# A nanobody against a Bacillaceae helix-turn-helix regulator

The target is a helix-turn-helix transcriptional regulator from Bacillaceae, and the binder is a nanobody; residues are numbered sequentially along each chain as shown.

Target: MVHYEPSSFHLIREIKRMMTEKEYYFLLRRKKKITHIEIAKHIGCSQSLISRYERGNSDMSKIKIEKYRSYIDQK

Starting nanobody: QVQLQESGGGLEQPGGSLRLSCATSGVDLDDYFLGWYRQAPGKQRELVATFFADFSPRYADFVEGRFTISRDNAKNTVYLQMNGLRPEDTAVYYCHALEIDVLAGTYTQYWGQGTQVTVSS

The two are predicted to dock like this:
């Protein structure tokens, strides 16, 4: 029996449907080995704020979220 | 290498409880979607529950609040607490790990060998 895997585009789209944006950036940050301290320094906030944001225990402003995601994407 | 080994299956009466365990090795649990699938004879393998890191778990609709997935990081173990067991829960239960490489756009699945759960009718 042949095990079918979708094409790269289809696979990426299905993976993104499975994951929330927070889950995606948590995974991407860890894959790129970016620390909370590193991001907190870039944004100008505490590393504990980043940690709590990722766990769903605190919000961040829309601007901080955009900087967090942009830093991870570009690194 | 990712290795998954299930235990805790057995025979129960309707309304009973079981706790399944999945010992993991070779992995940081925060890097995988971890969960449980089940397969009854003649049926397709189906998702029971899954979680990623500290994010809220996801459950199949048939779980109806009866099962709880959890983990113990010190023991590298994933659990499925099964309460209110029904005959239709009879199946082989498989521990499952999903590794996603979001940069490459690829994924890899890892499976345990399964543990039998039987609920008498």
């Amino acid at each position: 029996m042949v095990h079918y895997e979708p094409s790269s585009f289809h696979l990426i789209r299905e993976i993104k449907r499975m994951m929330t944006e927070k889950e995606y950036y948590f995974l991407l940050r860890r894959k790129k080995k970016i620390t909370h301290i590193e991001i907190a320094k870039h944004i100008g906030c505490s590393q504990s704020l980043i940690s709590r944001y990722e766990r769903g225990n605190s919000d961040m402003s829309k601007i901080k979220i955009e900087k967090y995601r942009s830093y991870i994407d570009q690194k | 290498q990712v290795q998954l080994q299930e235990s805790g299956g057995g025979l129960e009466q309707p309304g009973g409880s079981l706790r399944l365990s999945c010992a993991t090795s070779g992995v940081d649990l925060d890097d995988y979607f971890l969960g449980w699938y089940r397969q009854a004879p003649g049926k397709q393998r189906e998702l029971v529950a899954t979680f990623f890191a500290d994010f809220s778990p996801r459950y199949a609709d048939f779980v109806e609040g009866r099962f709880t997935i959890s983990r113990d990081n010190a023991k590298n173990t994933v659990y499925l607490q099964m309460n209110g067991l029904r005959p239709e829960d009879t199946a082989v239960y498989y521990c499952h790990a999903l590794e996603i490489d979001v940069l490459a756009g690829t994924y890899t699945q890892y499976w345990g060998q399964g543990t039998q759960v039987t609920v008498s009718s």

Both the structures and the verdicts here are computed: a prediction model's judgement of the interface, not a laboratory measurement, decides how each candidate fares.

## Charged positions in CDR2 and CDR1

The starting nanobody is the first working design. According to the structural model, p.Asp54Thr/p.Arg58His decreases binding to the target. Both residues sit in CDR2. Arg58 hydrogen-bonds the backbone of the target's Met18 and forms a salt bridge with its Glu23; His58 only packs against Met18. Thr54 gains packing on the target's Arg55, which Asp54 merely grazed. The likely cost is the lost charge pairing at Glu23, though the pose also shifts. The working design stands.

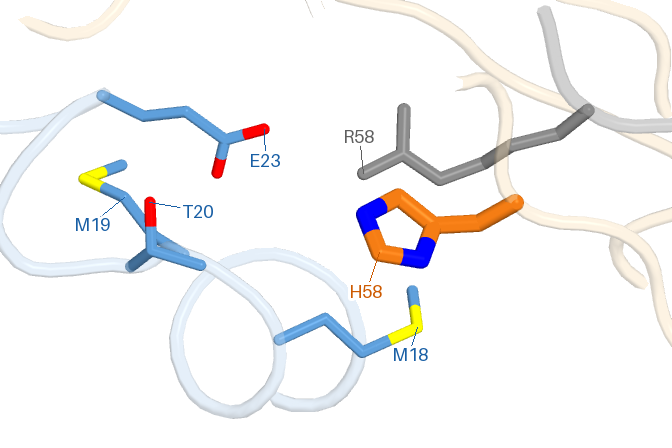
Close-up of p.Arg58His, with the old side chain in gray, the new one in orange and the target's Met18, Met19, Thr20 and Glu23 in blue. Dashes in these pictures mark polar contacts in a single prediction; the text follows the consensus of the predictions, so the two can differ.

Relative to the working design, p.Asp31Tyr/p.Asp54Gly is predicted to make the interaction with the target weaker. Asp31, in CDR1, forms a salt bridge with the target's Arg30. Tyr31 still reaches Arg30, through a hydrogen bond and packing, but brings no negative charge to pair with it, a plausible reason for the loss. Position 54 has only slight contact with the target's Arg55 before and after. The candidate is dropped.

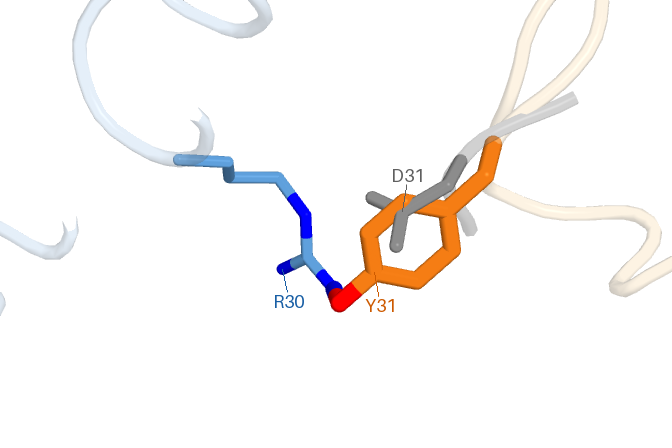
Close-up of p.Asp31Tyr beside the target's Arg30.

## Hydrophobic positions in CDR2 and CDR3

Scoring p.Phe55Tyr/p.Ile100His suggests poorer binding to the target. In CDR2, Tyr55 keeps Phe55's packing on the target's Lys22, Glu23 and Phe26, and adds packing on Glu54 and a hydrogen bond to that residue's backbone. In CDR3, Ile100 packs on the target's Ile15, Met19 and Leu27, while His100 keeps only Leu27. The more polar His100 probably suits these hydrophobic neighbors less well, but the two mutations are not separated. The working design is unchanged.

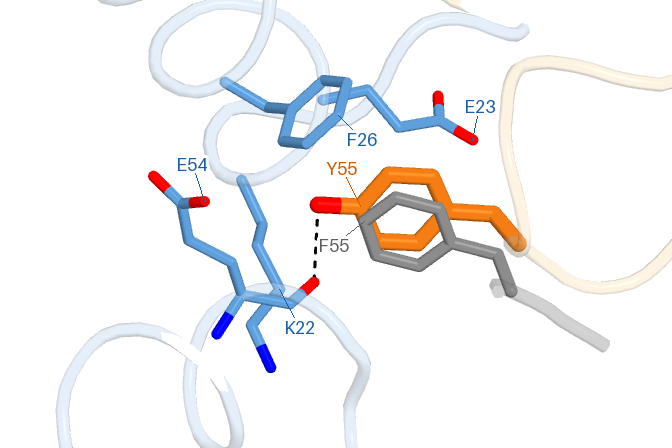
Close-up of p.Phe55Tyr with the target's Lys22, Glu23, Phe26 and Glu54.

Binding with p.Phe52Asn/p.Leu103Trp is predicted to worsen greatly. Phe52, in CDR2, packs on the target's Glu23, Phe26 and Leu27; Leu103, in CDR3, packs on Leu28 and Lys32. The model cannot place the candidate reliably, so its new contacts cannot be read. A small, polar Asn52 is a poor match for Phe26 and Leu27, which may contribute. The working design stays.

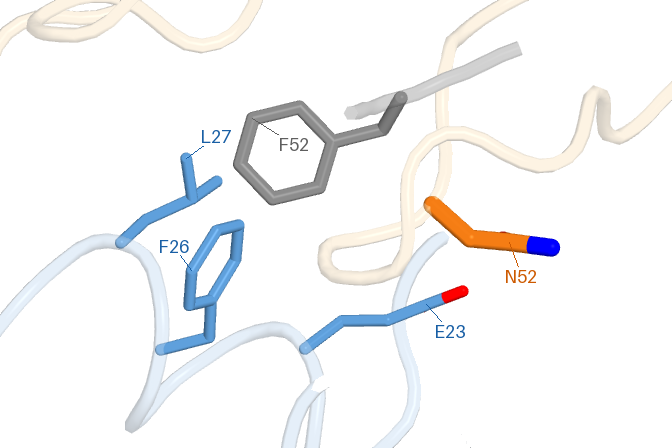
Close-up of p.Phe52Asn with the target's Glu23, Phe26 and Leu27.

Should p.Val102Ile/p.Gly105Met be made, recognition of the target is expected to continue essentially unaltered. Both positions are in CDR3. Ile102 keeps Val102's packing on the target's Tyr24 and Leu28 and adds Leu27. Met105 packs on Ser8 and Ile12, where Gly105 had only marginal contact. The contacts do not explain why this extra packing brings no predicted benefit. The candidate is not carried forward.

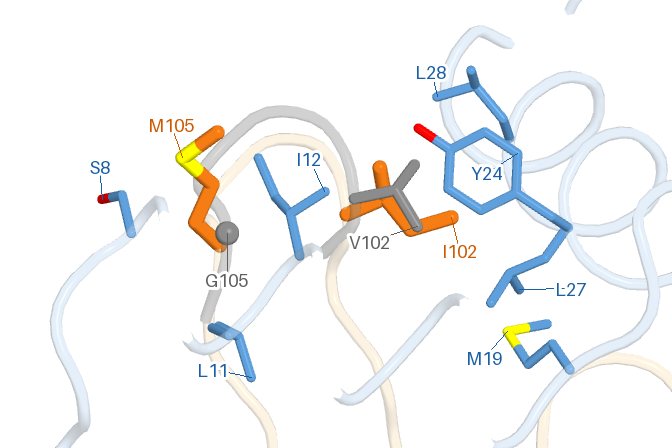
Close-up of p.Val102Ile and p.Gly105Met, with the target's Ser8, Leu11, Ile12, Met19, Tyr24, Leu27 and Leu28.

The predicted outcome of p.Asp30Ser/p.Phe52Ser is a large loss of binding to the target. Asp30, in CDR1, packs on the target's Phe26, and Phe52 covers Glu23, Phe26 and Leu27. The model again offers no trustworthy placement, so neither serine's contacts can be assessed. Losing a large hydrophobic side chain at 52 is a reasonable suspect, although Asp30 changes too. The working design remains in place.

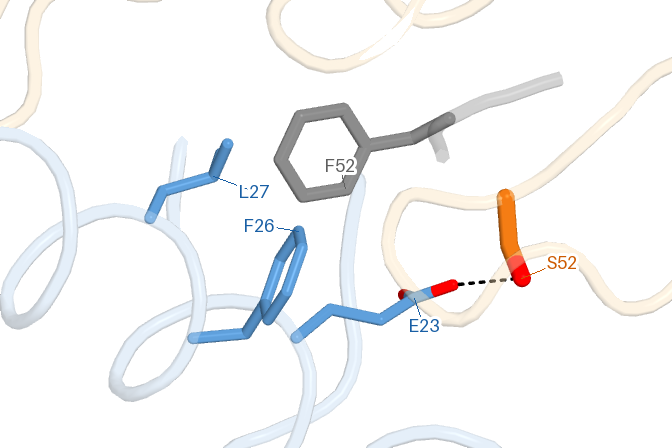
Close-up of p.Phe52Ser with the target's Glu23, Phe26 and Leu27.

According to the structural model, p.Val102Gly/p.Tyr107Val decreases binding to the target. Val102 packs on the target's Tyr24 and Leu28; Gly102 keeps no steady contact. Val107, also in CDR3, still packs on Leu11 and Ile15, as Tyr107 did. Glycine has no side chain with which to fill the space at 102, which probably hurts, but the smaller residue at 107 may matter as well. The working design is kept.

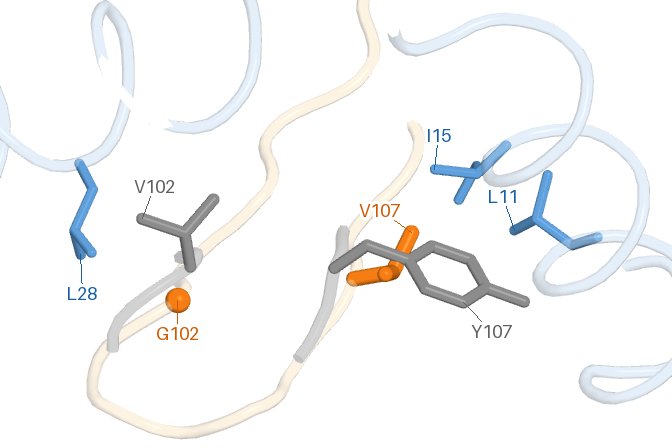
Close-up of p.Tyr107Val and p.Val102Gly, with the old binder laid onto the new pose and the target's Leu11, Ile15 and Leu28 drawn.

## Positions 31, 55 and 58

Relative to the working design, p.Asp31Glu/p.Arg58Val is predicted to make the interaction with the target weaker. Glu31 preserves the salt bridge with the target's Arg30 and also packs on it. Val58 loses steady contact altogether, giving up both the hydrogen bond to Met18's backbone and the salt bridge with Glu23. Uncharged valine cannot replace that pairing, a likely contributor to the loss. New CDR3 packing on the target's Met18, Leu27 and Lys31 does not compensate. The candidate is set aside.

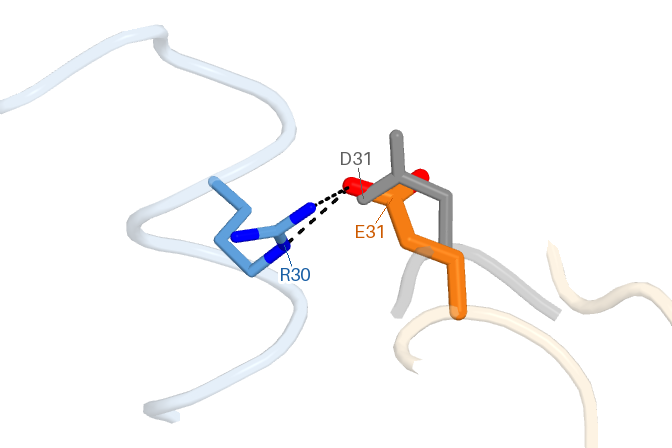
Close-up of p.Asp31Glu beside the target's Arg30.

Scoring p.Asp31Thr/p.Phe55Tyr suggests poorer binding to the target. Thr31 packs on the target's Arg30 but, being uncharged, cannot form Asp31's salt bridge, which may explain part of the loss. Tyr55 hydrogen-bonds the backbone of the target's Glu54 and packs on Glu23, Glu54 and Arg55, while losing Lys22 and Phe26. The pose shifts, and the separate effects remain unknown. The working design does not change.

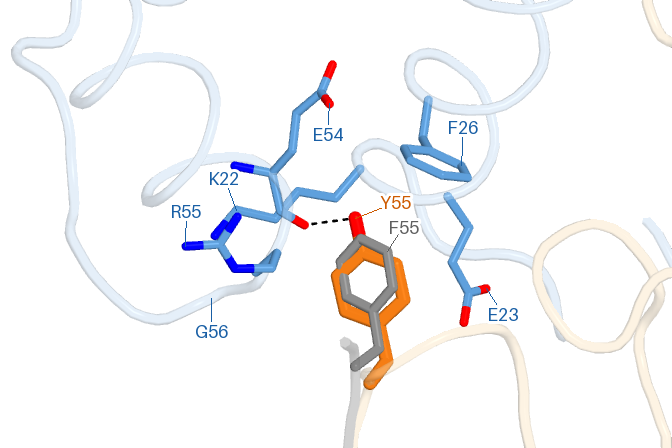
Close-up of p.Phe55Tyr with the target's Lys22, Glu23, Phe26, Glu54, Arg55 and Gly56.

## Positions 33, 52 and 58

Binding with p.Phe33Tyr/p.Phe52Leu is predicted to improve. In CDR1, Phe33 packs on the target's Met19; Tyr33 packs on Ile15 and Glu23 and hydrogen-bonds Glu23. Leu52 retains all of Phe52's contacts, with Glu23, Phe26 and Leu27. Tyrosine's mix of aromatic ring and polar group may suit this spot, where hydrophobic and acidic residues meet, but the pose shifts and neither mutation is tested alone. Both are carried forward in the new working design.

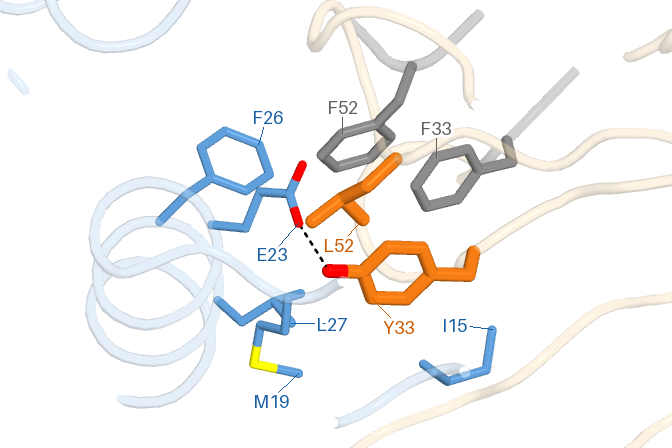
Close-up of p.Phe52Leu and p.Phe33Tyr, with the target's Ile15, Met19, Glu23, Phe26 and Leu27.

Should p.Ser56Ala/p.Arg58His be made, recognition of the target is expected to continue essentially unaltered. In the working design, Arg58 packs on the target's Met18, hydrogen-bonds its backbone and forms a salt bridge with Glu23. His58 keeps the packing and hydrogen-bonds Glu23. That surviving polar link may soften the exchange. Ala56, also in CDR2, only grazes Glu23, and Ser56 had no steady contact. Neither mutation is adopted.

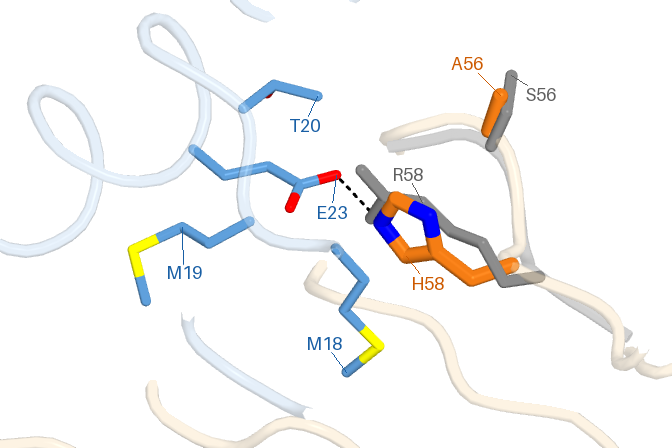
Close-up of p.Arg58His and p.Ser56Ala, with the target's Met18, Met19, Thr20 and Glu23.

## CDR3 and its CDR2 neighbors

The predicted outcome of p.Arg58Tyr/p.Ile100Met is a large loss of binding to the target. Tyr58 has no steady contact, so Arg58's links to Met18 and Glu23 disappear. Met100 packs on the target's Lys16 instead of Met19. The pose moves, and binder residues Tyr33 and Leu52 also lose their packing on Glu23. Removing the positive charge opposite Glu23 is a plausible part of the problem. The working design holds its place.

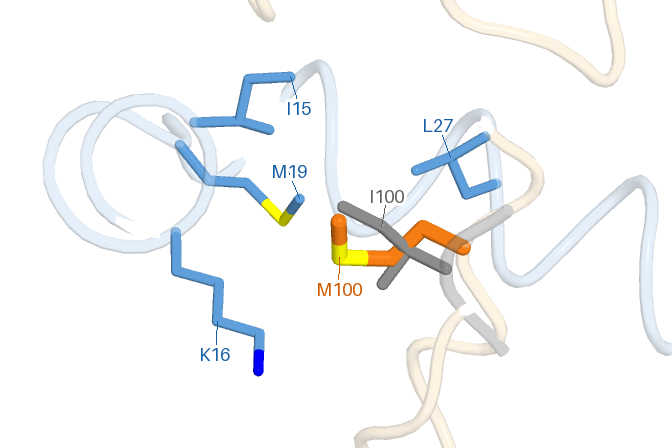
Close-up of p.Ile100Met with the target's Ile15, Lys16, Met19 and Leu27.

According to the structural model, p.Leu52Asn/p.Ile100Thr greatly decreases binding to the target. Leu52 packs on the target's Glu23, Phe26 and Leu27, and Ile100 on Met19. No dependable placement emerges for the candidate, so the replacement contacts are unknown. Both mutations put a more polar side chain where a hydrophobic one sat, which probably disfavors this surface; their shares cannot be divided. The working design carries on.

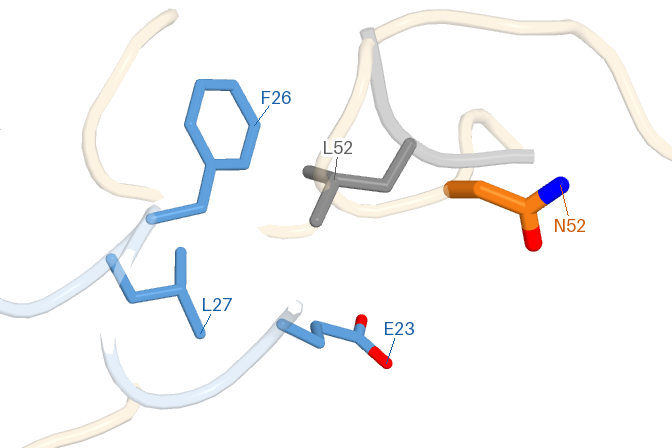
Close-up of p.Leu52Asn with the target's Glu23, Phe26 and Leu27.

Relative to the working design, p.Leu98Tyr/p.Leu103Ala is predicted to make the interaction with the target weaker. Both residues are in CDR3. Tyr98 keeps Leu98's packing on the target's Ile15 and adds Ile12. Ala103 has no steady contact, whereas Leu103 packs on Leu28 and Lys31. Alanine is probably too small to fill that space, though Tyr98 could also contribute to the loss. The candidate goes no further.

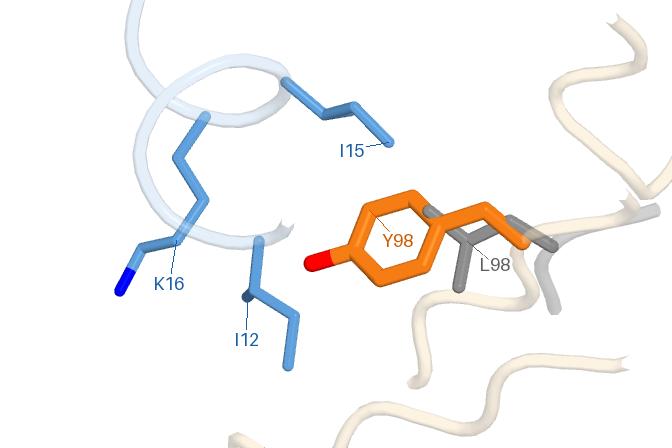
Close-up of p.Leu98Tyr with the target's Ile12, Ile15 and Lys16.

Scoring p.Tyr33Arg/p.Val102Ile suggests poorer binding to the target. Arg33 forms a salt bridge with the target's Glu23 but loses Tyr33's packing on Ile15. Meanwhile the binder's Arg58 loses its own salt bridge with Glu23, so one charge pairing seems to replace another rather than add to it. Ile102 packs on Tyr24, Leu27 and Leu28, just as Val102 does. The working design is retained.

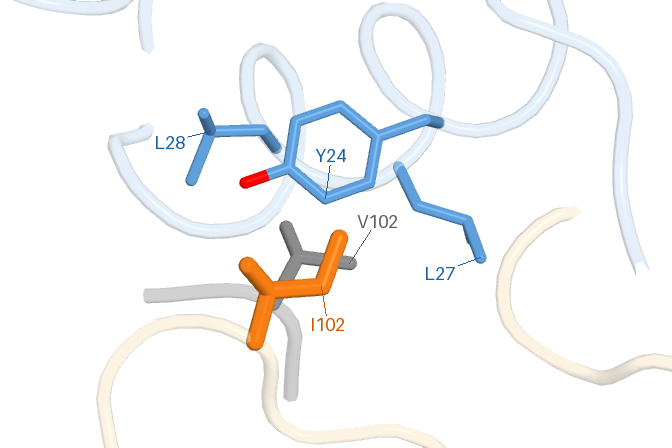
Close-up of p.Val102Ile, with the old binder laid onto the new pose and the target's Tyr24, Leu27 and Leu28 drawn.

Binding with p.Thr50Val/p.Glu99Arg is predicted to improve. Val50, in CDR2, has only marginal contact with the target's Ile15 and Met18, and Thr50 grazed Met18 alone. At 99, in CDR3, neither Glu nor Arg makes steady contact in these poses. Nearby, Leu98 gains Ile12, Ile100 gains Lys16 and Val102 gains Met19, while Leu103 loses Lys31 and Tyr107 loses Lys16. These modest exchanges do not clearly explain the gain. Both mutations enter the new working design.

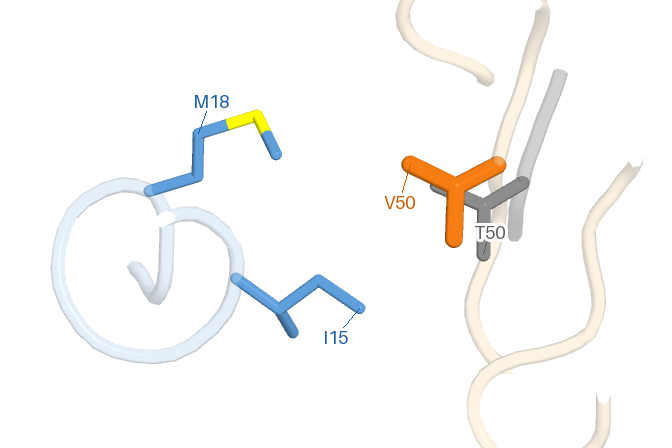
Close-up of p.Thr50Val with the target's Ile15 and Met18.

## Positions 52, 58, 33 and 107

Should p.Leu52Phe/p.Arg58Leu be made, recognition of the target is expected to deteriorate sharply. Phe52 makes the same contacts as Leu52, with the target's Glu23, Phe26 and Leu27. Leu58 still packs on Met18 but loses the hydrogen bond to its backbone and the salt bridge with Glu23. The missing charge at 58 is the more visible change, although the pose shifts and Tyr33 loses its packing on Glu23. The working design stays as it is.

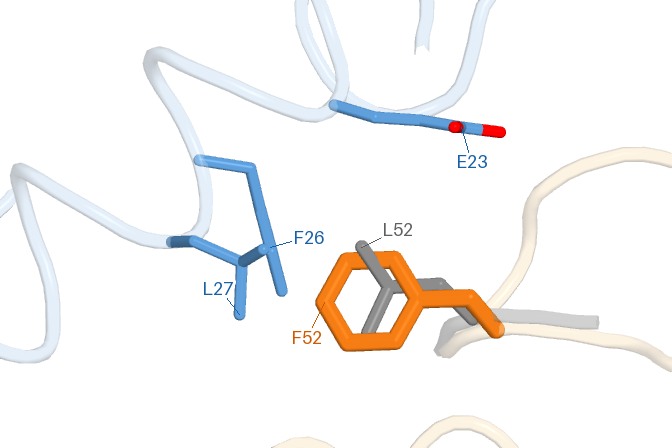
Close-up of p.Leu52Phe with the target's Glu23, Phe26 and Leu27.

The predicted outcome of p.Tyr33Thr/p.Tyr107Asn is a large loss of binding to the target. Tyr33 packs on the target's Ile15, Met19 and Glu23 and hydrogen-bonds Glu23; Thr33 merely grazes Ile15. Asn107 keeps Tyr107's packing on Ile12, but Gln109 loses its hydrogen bond to Ser8. Threonine is much smaller than tyrosine and has no aromatic ring, which probably matters, with Asn107's share unresolved. The candidate is rejected.

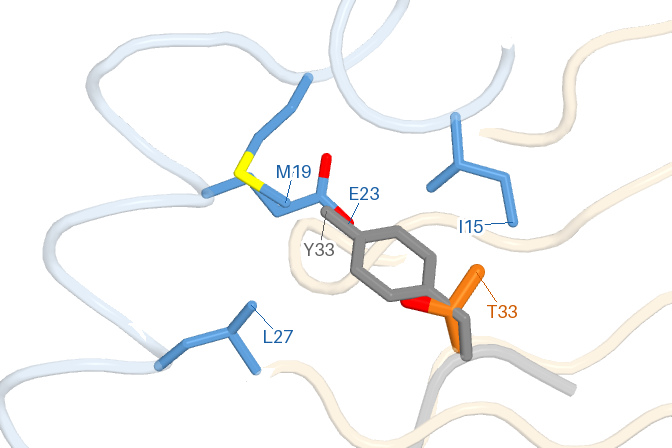
Close-up of p.Tyr33Thr with the target's Ile15, Met19, Glu23 and Leu27.

## The final design

The overall best is the working design carrying p.Phe33Tyr, p.Thr50Val, p.Phe52Leu and p.Glu99Arg, with predicted binding far better than that of the starting nanobody.

Final nanobody: QVQLQESGGGLEQPGGSLRLSCATSGVDLDDYYLGWYRQAPGKQRELVAVFLADFSPRYADFVEGRFTISRDNAKNTVYLQMNGLRPEDTAVYYCHALRIDVLAGTYTQYWGQGTQVTVSS

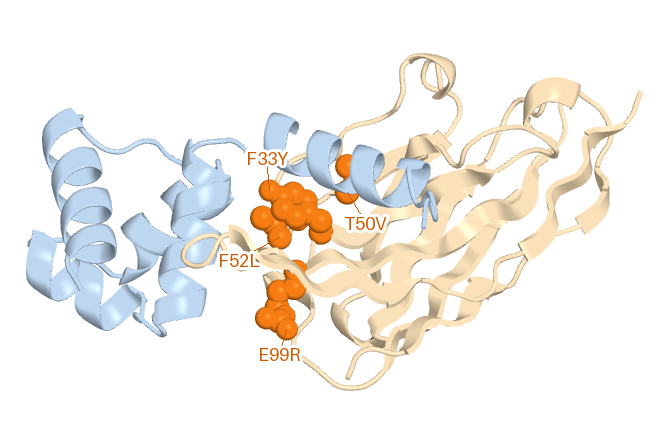
The whole final complex, with the target in pale blue, the binder in pale orange and the side chains that differ from the start as orange spheres.

## What this target wants from a binder

The predictions favor a hydrophobic side chain at 52, against the target's Phe26 and Leu27. Leu and Phe make the same contacts there, while every candidate with Asn or Ser fares far worse, always alongside a second mutation.

Around Glu23, they favor Tyr33, which combines packing with a hydrogen bond, and Arg58, which pairs by charge. Val, Tyr or Leu at 58 is best avoided; His is less clear, accompanying a loss once and no real change once. An acidic residue at 31 suits the target's Arg30, which Asp28 also pairs with.

In CDR3, hydrophobic residues at 98, 100, 102 and 103 cover the target's helices. Val and Ile both serve at 102, whereas Gly there and Ala at 103 lose contact. Phe55 looks preferable to Tyr, despite the latter's extra hydrogen bond, but Tyr was never tested alone. The benefit seen with Val50 and Arg99 is best kept as an observation, since the contacts do not account for it.